The target is an SMI1/KNR4 family protein from uncultured Oscillibacter sp.

Target sequence: MNALDMFLEPHSEPGVTEEEFRDFEAAYGVVLPEDMKEFYRKQNGGFFREGREYFIDDDEYALPLAEFHGLTRTFHPHILTIEHMLKWQRADGFLPRHLVPFCSDQSGDSYFIEAGGGSNHWVYYIFHEEYDEFLNSFLEHPEDCRAAKSFTDFLEKIHTR

Starting minibinder sequence: VSEKETKDFLNELRFMQIELNWKIGALKVLVRRGSKKKLVKEMLQYVIDTSKEIAEHMEDFEKKLG

Predicted structure:
Amino acid sequence: MNALDMFLEPHSEPGVTEEEFRDFEAAYGVVLPEDMKEFYRKQNGGFFREGREYFIDDDEYALPLAEFHGLTRTFHPHILTIEHMLKWQRADGFLPRHLVPFCSDQSGDSYFIEAGGGSNHWVYYIFHEEYDEFLNSFLEHPEDCRAAKSFTDFLEKIHTR
Amino acid sequence: VSEKETKDFLNELRFMQIELNWKIGALKVLVRRGSKKKLVKEMLQYVIDTSKEIAEHMEDFEKKLG
Repeated sequence: MNALDMFLEPHSEPGVTEEEFRDFEAAYGVVLPEDMKEFYRKQNGGFFREGREYFIDDDEYALPLAEFHGLTRTFHPHILTIEHMLKWQRADGFLPRHLVPFCSDQSGDSYFIEAGGGSNHWVYYIFHEEYDEFLNSFLEHPEDCRAAKSFTDFLEKIHTR
Repeated sequence: VSEKETKDFLNELRFMQIELNWKIGALKVLVRRGSKKKLVKEMLQYVIDTSKEIAEHMEDFEKKLG
């Protein structure tokens, strides 16, 4: 039993297939990190379990986590998928194309991961009420927006308070 | 109402609230950036539709309360 079984509500949806990864990566010109794919092969997203609040380490003001988004299939009719969120982000070009959203907190703010095919896979937290200020801050000082150095590191930083 | 009905209502409301929060955030970004009117209108309609679904969900639960 991995740590994700302790965080997320189970659902019957199968994990992401290799064909689904390939189609998504081709459609959007991204290269998802391999550790992120390992997670999604096991479970195509999910809601965090009721009754406990989950947070990222070292963020005194973090809001409780709500969900890992499914890649292109929804496991629930009211869940935003990674694909849906990415399409809206790209429609105006207000975020870099290589940043892929995958996890949201309970206010609807999201965590994004670098998926540009390079060796770095930094995870960023983007506060949506500051997106216009975020773009300027991110372009000038991206290190100030980093929440984790990788998808695996992000998972290891999830805890309860 | 039953315990199951209450749990289902709150669970669905939570999902829709998170969805709405994200959509409103996206709308705020588009408006603040001065995005094309067509794009802003599309997101605005998306927010409106989600808000109507939330209202319907609440009305359905209200009927169960009597």

Nothing here was measured in an experiment; both the structures and the effects on binding are computed predictions.

What happens with E19I, in the binder's first helix? E19 hydrogen-bonds to the target's H78 and rests against H78 and L80. Predicted binding is weaker, so the starting design remains the running best. Isoleucine touches target H78 and I79 but cannot form the hydrogen bond, whose loss is the likely cost. Binder N21 also loses its packing against target S107.

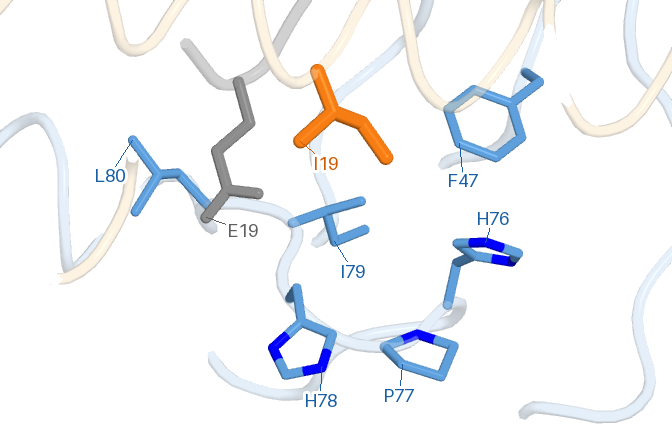
E19I near target H78, I79 and L80, with the old side chain gray, the new one orange and target residues blue. Only one of the repeated predictions is pictured each time, with dashes for its possible hydrogen bonds; some don't hold up in repeat predictions, and the text doesn't count them.

How does E42D fare, in the second helix? Binder E42 only grazes the target's W88. Predicted binding is about the same, and the substitution is not kept. The shorter aspartate lies against W88 and preserves the charge, which may be why little changes.

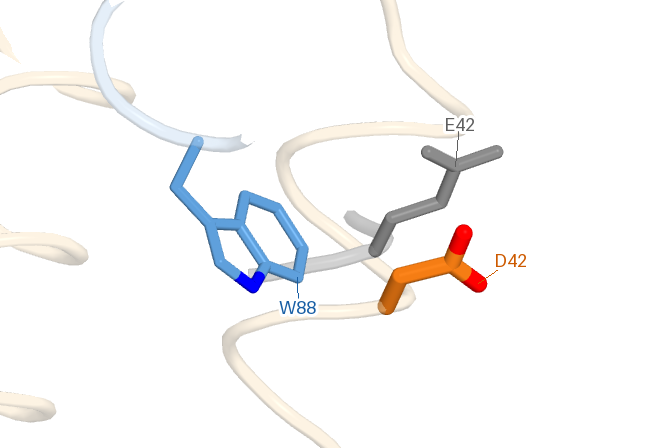
E42D beside target W88.

What about E12H, M16H and W22H together? In the binder's first helix, E12 hydrogen-bonds to target H76, M16 touches target H78, and W22 nestles among target L80, M85 and W88. Predicted binding is weaker. The binder cannot be placed reliably, so its new contacts are unknown. Histidine may be too small and polar to replace tryptophan, but any of the substitutions could be responsible.

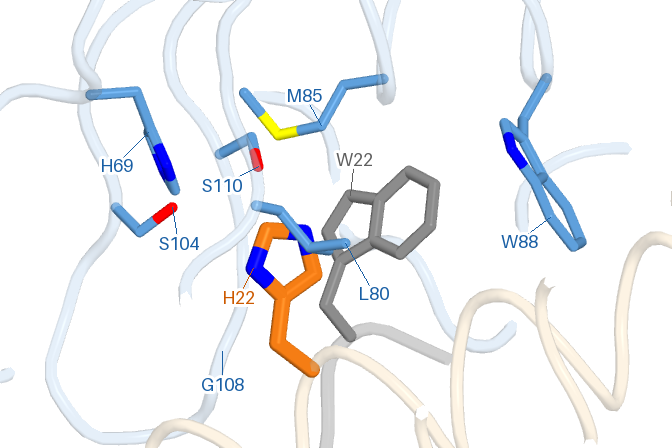
W22H among target L80, M85 and W88.

What does Y46K do? This tyrosine on the binder's second helix hydrogen-bonds to target H84 and leans on both H84 and W88. The design has weaker predicted binding. No dependable arrangement of the complex emerges, though a flexible, charged lysine is plausibly a poor replacement for a ring lying against other rings.

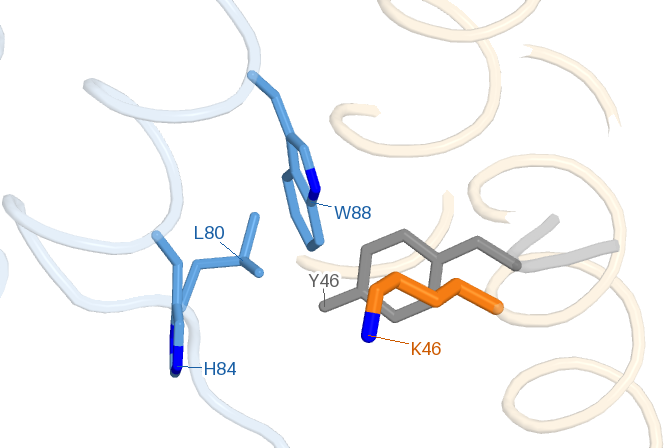
Y46K near target H84 and W88.

And M43D, a turn away? Binder M43 rests on the target's W88. Predicted binding comes out weaker. Aspartate hydrogen-bonds to W88, and binder A26 now touches that ring, but binder L39 and Y46 lose contact with it, and L39 also leaves target A91. The new bond apparently does not repay the lost nonpolar packing.

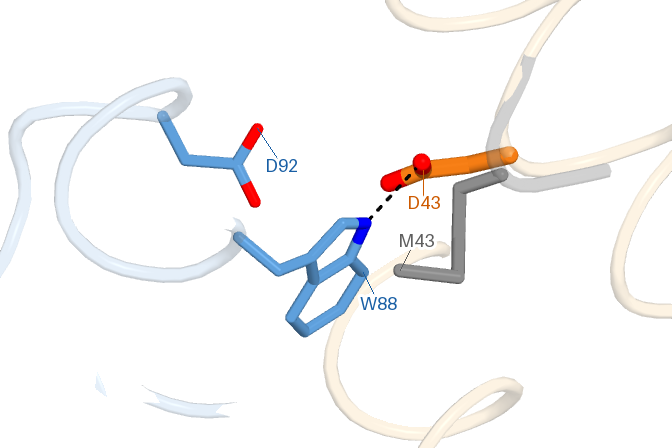
M43D with target W88 and D92.

What comes of combining M16F, R33M and Y46H? Binder M16 touches target H78; R33, late in the first helix, forms a salt bridge with target D92 and touches F94; binder Y46 meets target H84 and W88. Predicted binding is far weaker, and the modelled placement is too uncertain to read contacts from. Removing both the salt bridge and the tyrosine could be costly, but the effects cannot be separated.

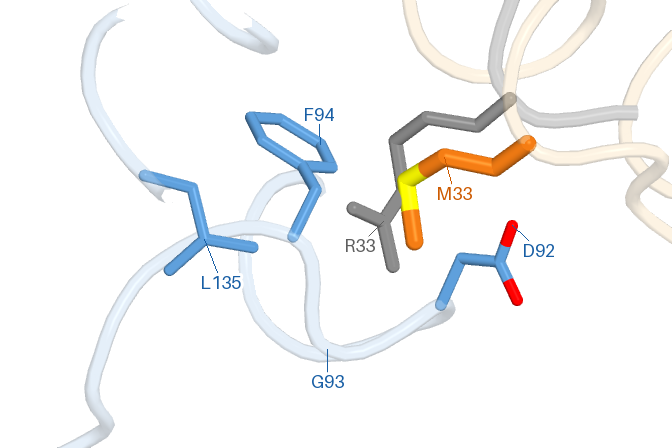
R33M near target D92 and F94.

How do N21D, K23W and K28L act together in the first helix? Binder N21 hydrogen-bonds to the backbone of target S107, K23 brushes target L80, and K28 forms a salt bridge with target E129. Weaker predicted binding results, with no trustworthy picture of the interface. Leucine cannot keep the salt bridge, and aspartate lacks asparagine's side-chain hydrogen-bond donor; either may matter, as may tryptophan's bulk.

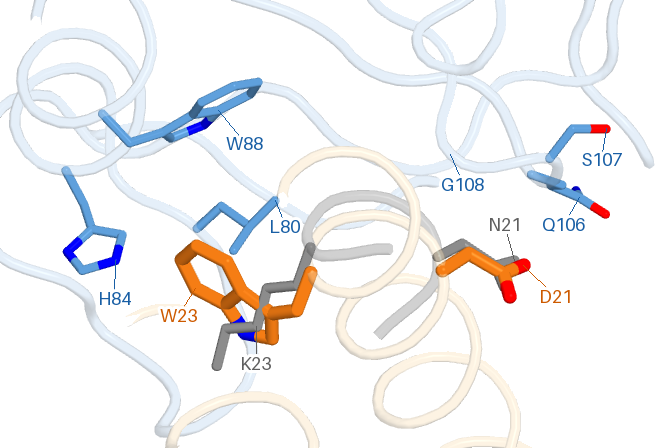
N21D and K23W with target L80, H84 and S107.

What is the effect of L39Y? On the binder's second helix, L39 sits against target W88, A91 and D92. Predicted binding is weaker, leaving the starting design as the running best. Tyrosine keeps the same partners, while farther off binder N11 gains a hydrogen bond to target E50 and binder E19 loses its bond to target H78. The larger ring may nudge the binder, though the local contacts offer no explanation.

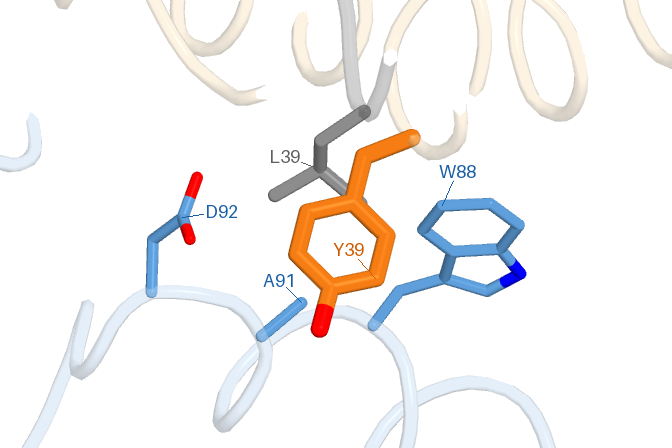
L39Y beside target W88, A91 and D92.

What if E19R reverses the charge at position 19? The binder's glutamate hydrogen-bonds to target H78 and also touches L80. Predicted binding is weaker, and where the binder sits becomes uncertain. Together with E19I, this suggests that the site prefers a hydrogen-bond acceptor to a nonpolar or positive side chain.

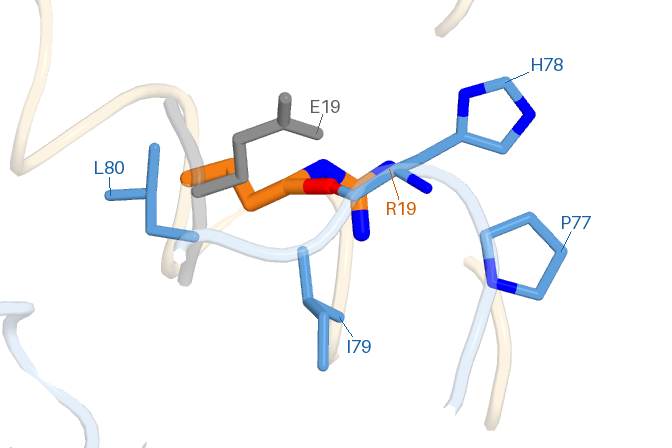
E19R near target H78 and L80.

How does A26I turn out? This small residue on the binder's first helix has no consistent contact with the target. Predicted binding is stronger, and the design becomes the running best. Isoleucine reaches target Y131, probably filling nonpolar space that alanine leaves empty. Elsewhere, binder N21 gains a backbone hydrogen bond to target H128, while binder F15 and I18 lose touch with target H76 and A66, respectively.

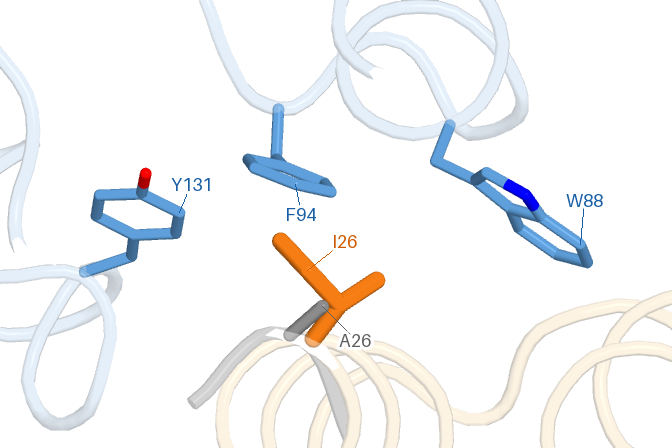
A26I among target W88, F94 and Y131.

With A26I carried forward, what does W22N do? Binder W22 lies against the target's L80, M85 and W88. Predicted binding is far weaker, so tryptophan stays. Asparagine hydrogen-bonds to target E67, but the binder shifts, bringing its E19 near the like charge of E67 and pulling its I26 off target Y131. The large ring appears to anchor the helix, which also fits the design containing W22H.

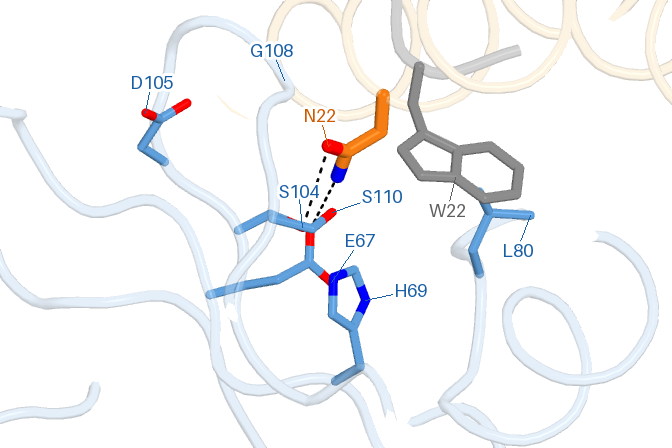
W22N near target E67, L80 and G108.

What about K23H, next door? Binder K23 makes only glancing contact with target L80. Predicted binding is stronger, and K23H joins A26I in the running best. Histidine hydrogen-bonds to target H84, which loses its bond to binder Y46 but now touches binder W22. Binder E53 also meets target H78 and hydrogen-bonds to it. A compact polar ring seems to fit here better than a long lysine.

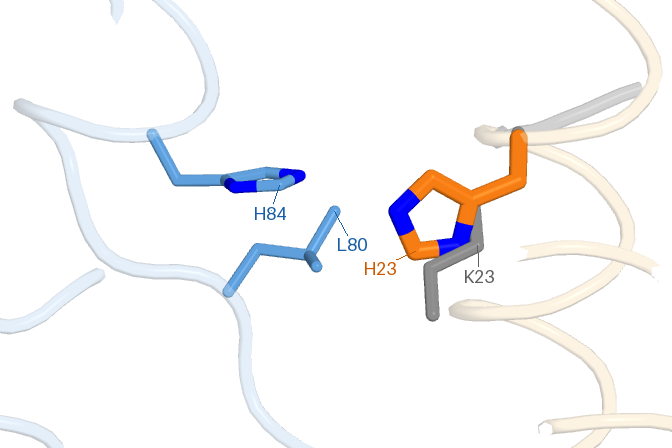
K23H beside target L80 and H84.

What follows from I18M? On the binder's first helix, I18 touches target A66 and Q106. Predicted binding is essentially unchanged, and the running best stands. Methionine reaches target E67, L80, Q106 and G108, and binder N21 settles against target S107. Wider contact brings no clear gain, perhaps because a flexible side chain costs more to hold still.

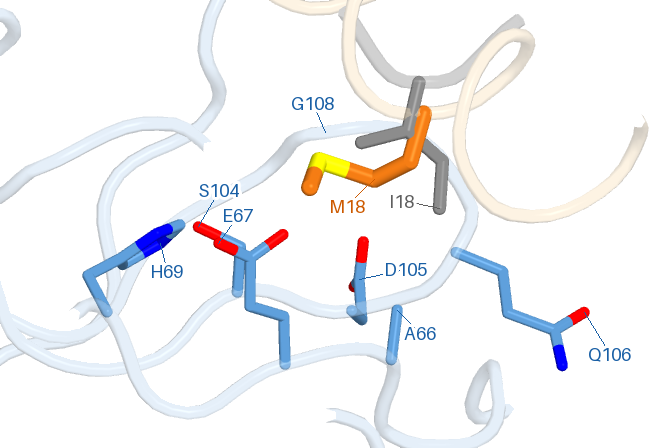
I18M among target A66, E67, Q106 and G108.

And if I18M comes with L39N and T50I, both in the second helix? Binder I18 touches target A66 and Q106, L39 touches target W88 and A91, and binder T50 has no lasting partner. Predicted binding is stronger, and all three enter the running best. M18 spans target A66, E67, L80, Q106 and G108, whereas N39 just skims target W88 and I50 still lacks a regular contact. Binder N21 and W22 gain contact with target S107 and G108, respectively, although binder R33 loses its salt bridge to target D92. Since I18M alone makes little difference, the gain presumably involves one or both companions, but the contacts do not show how.

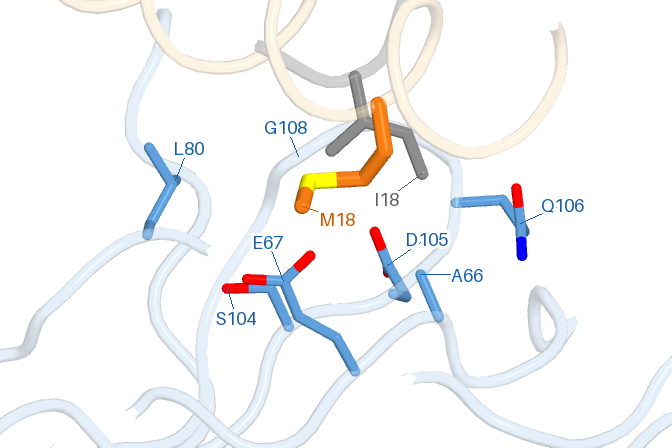
I18M with target A66, E67, L80, Q106 and G108.

What does V29M bring? Late in the binder's first helix, V29 rests against target F94 and E129. Predicted binding stays about level, and valine is retained. Methionine keeps F94 and trades E129 for target Y131, apparently an even exchange.

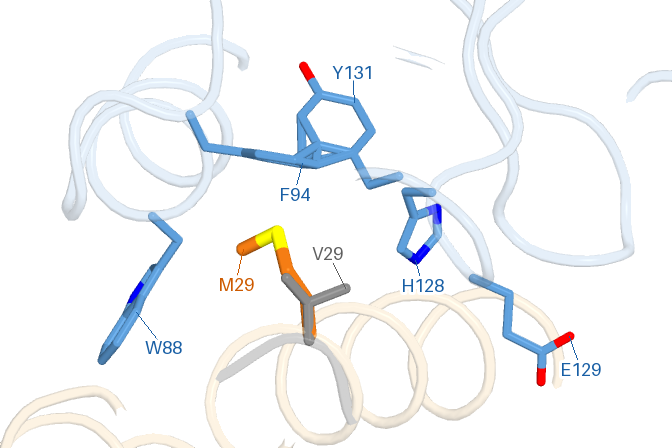
V29M near target F94, E129 and Y131.

How does a design with M16E, R33M and S35D fare? Binder M16 touches target H78. R33 now hydrogen-bonds to the backbone of target D92, touches F94 and forms a salt bridge with D132, while S35, in the binder's loop, hydrogen-bonds to the same D92. Predicted binding is weaker, and none is kept. E16 finds no stable partner, M33 touches target F94 and D132 without arginine's polar bonds, and D35 merely brushes target A91. Binder D8 also nears the like charge of target E50. Lost bonds to this acidic region are a plausible cause, though no substitution is isolated.

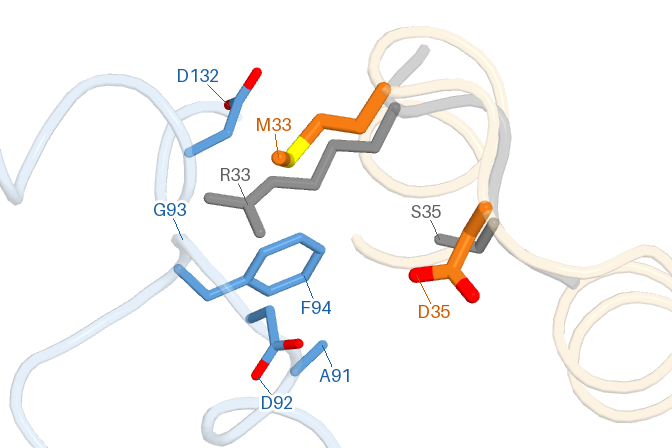
R33M and S35D near target A91, D92, F94 and D132.

What happens with F15M? On the binder's first helix, F15 lies against target F47 and H76. Predicted binding is much the same, so phenylalanine remains. Methionine keeps both partners, and binder E53 gains packing against target H78. Nonpolar bulk may matter more here than an aromatic ring.

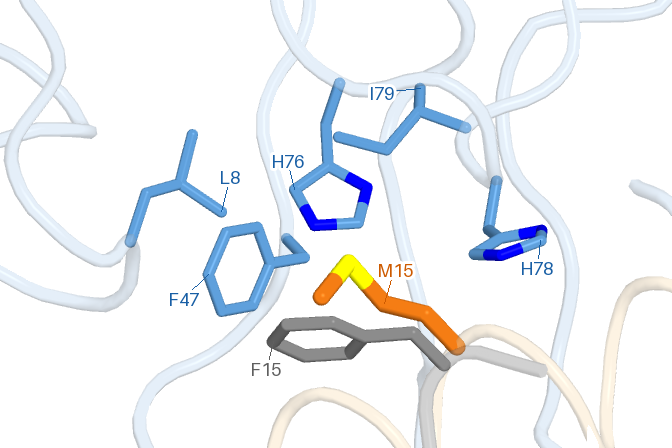
F15M beside target F47 and H76.

Which design is best overall? It carries I18M, K23H, A26I, L39N and T50I, and its predicted binding is far stronger than that of the starting design.

Final sequence: VSEKETKDFLNELRFMQMELNWHIGILKVLVRRGSKKKNVKEMLQYVIDISKEIAEHMEDFEKKLG

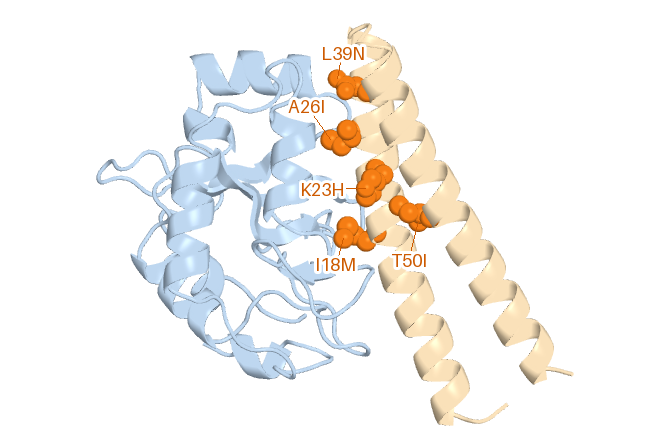
The final complex, with the target pale blue, the binder pale orange and side chains that differ from the start as orange spheres.

So what does this target want from a binder? The predictions favor a nonpolar core around target W88, built from the binder's large W22 ring, I26 in place of alanine, M43 and aromatic Y46. Beside it, they favor hydrogen bonds from binder E19 to target H78 and from binder H23 to target H84. Binder positions 15 and 29 tolerate methionine, and position 42 accepts either acidic residue, while M18, N39 and I50 are supported only as a group. Binder K28 and R33, facing target E129 and D132, and binder S35, bonded to target D92, seem worth keeping, though that evidence comes from combined substitutions. The predictions argue against small polar or charged side chains in the core, isoleucine or arginine at position 19, and tyrosine at position 39.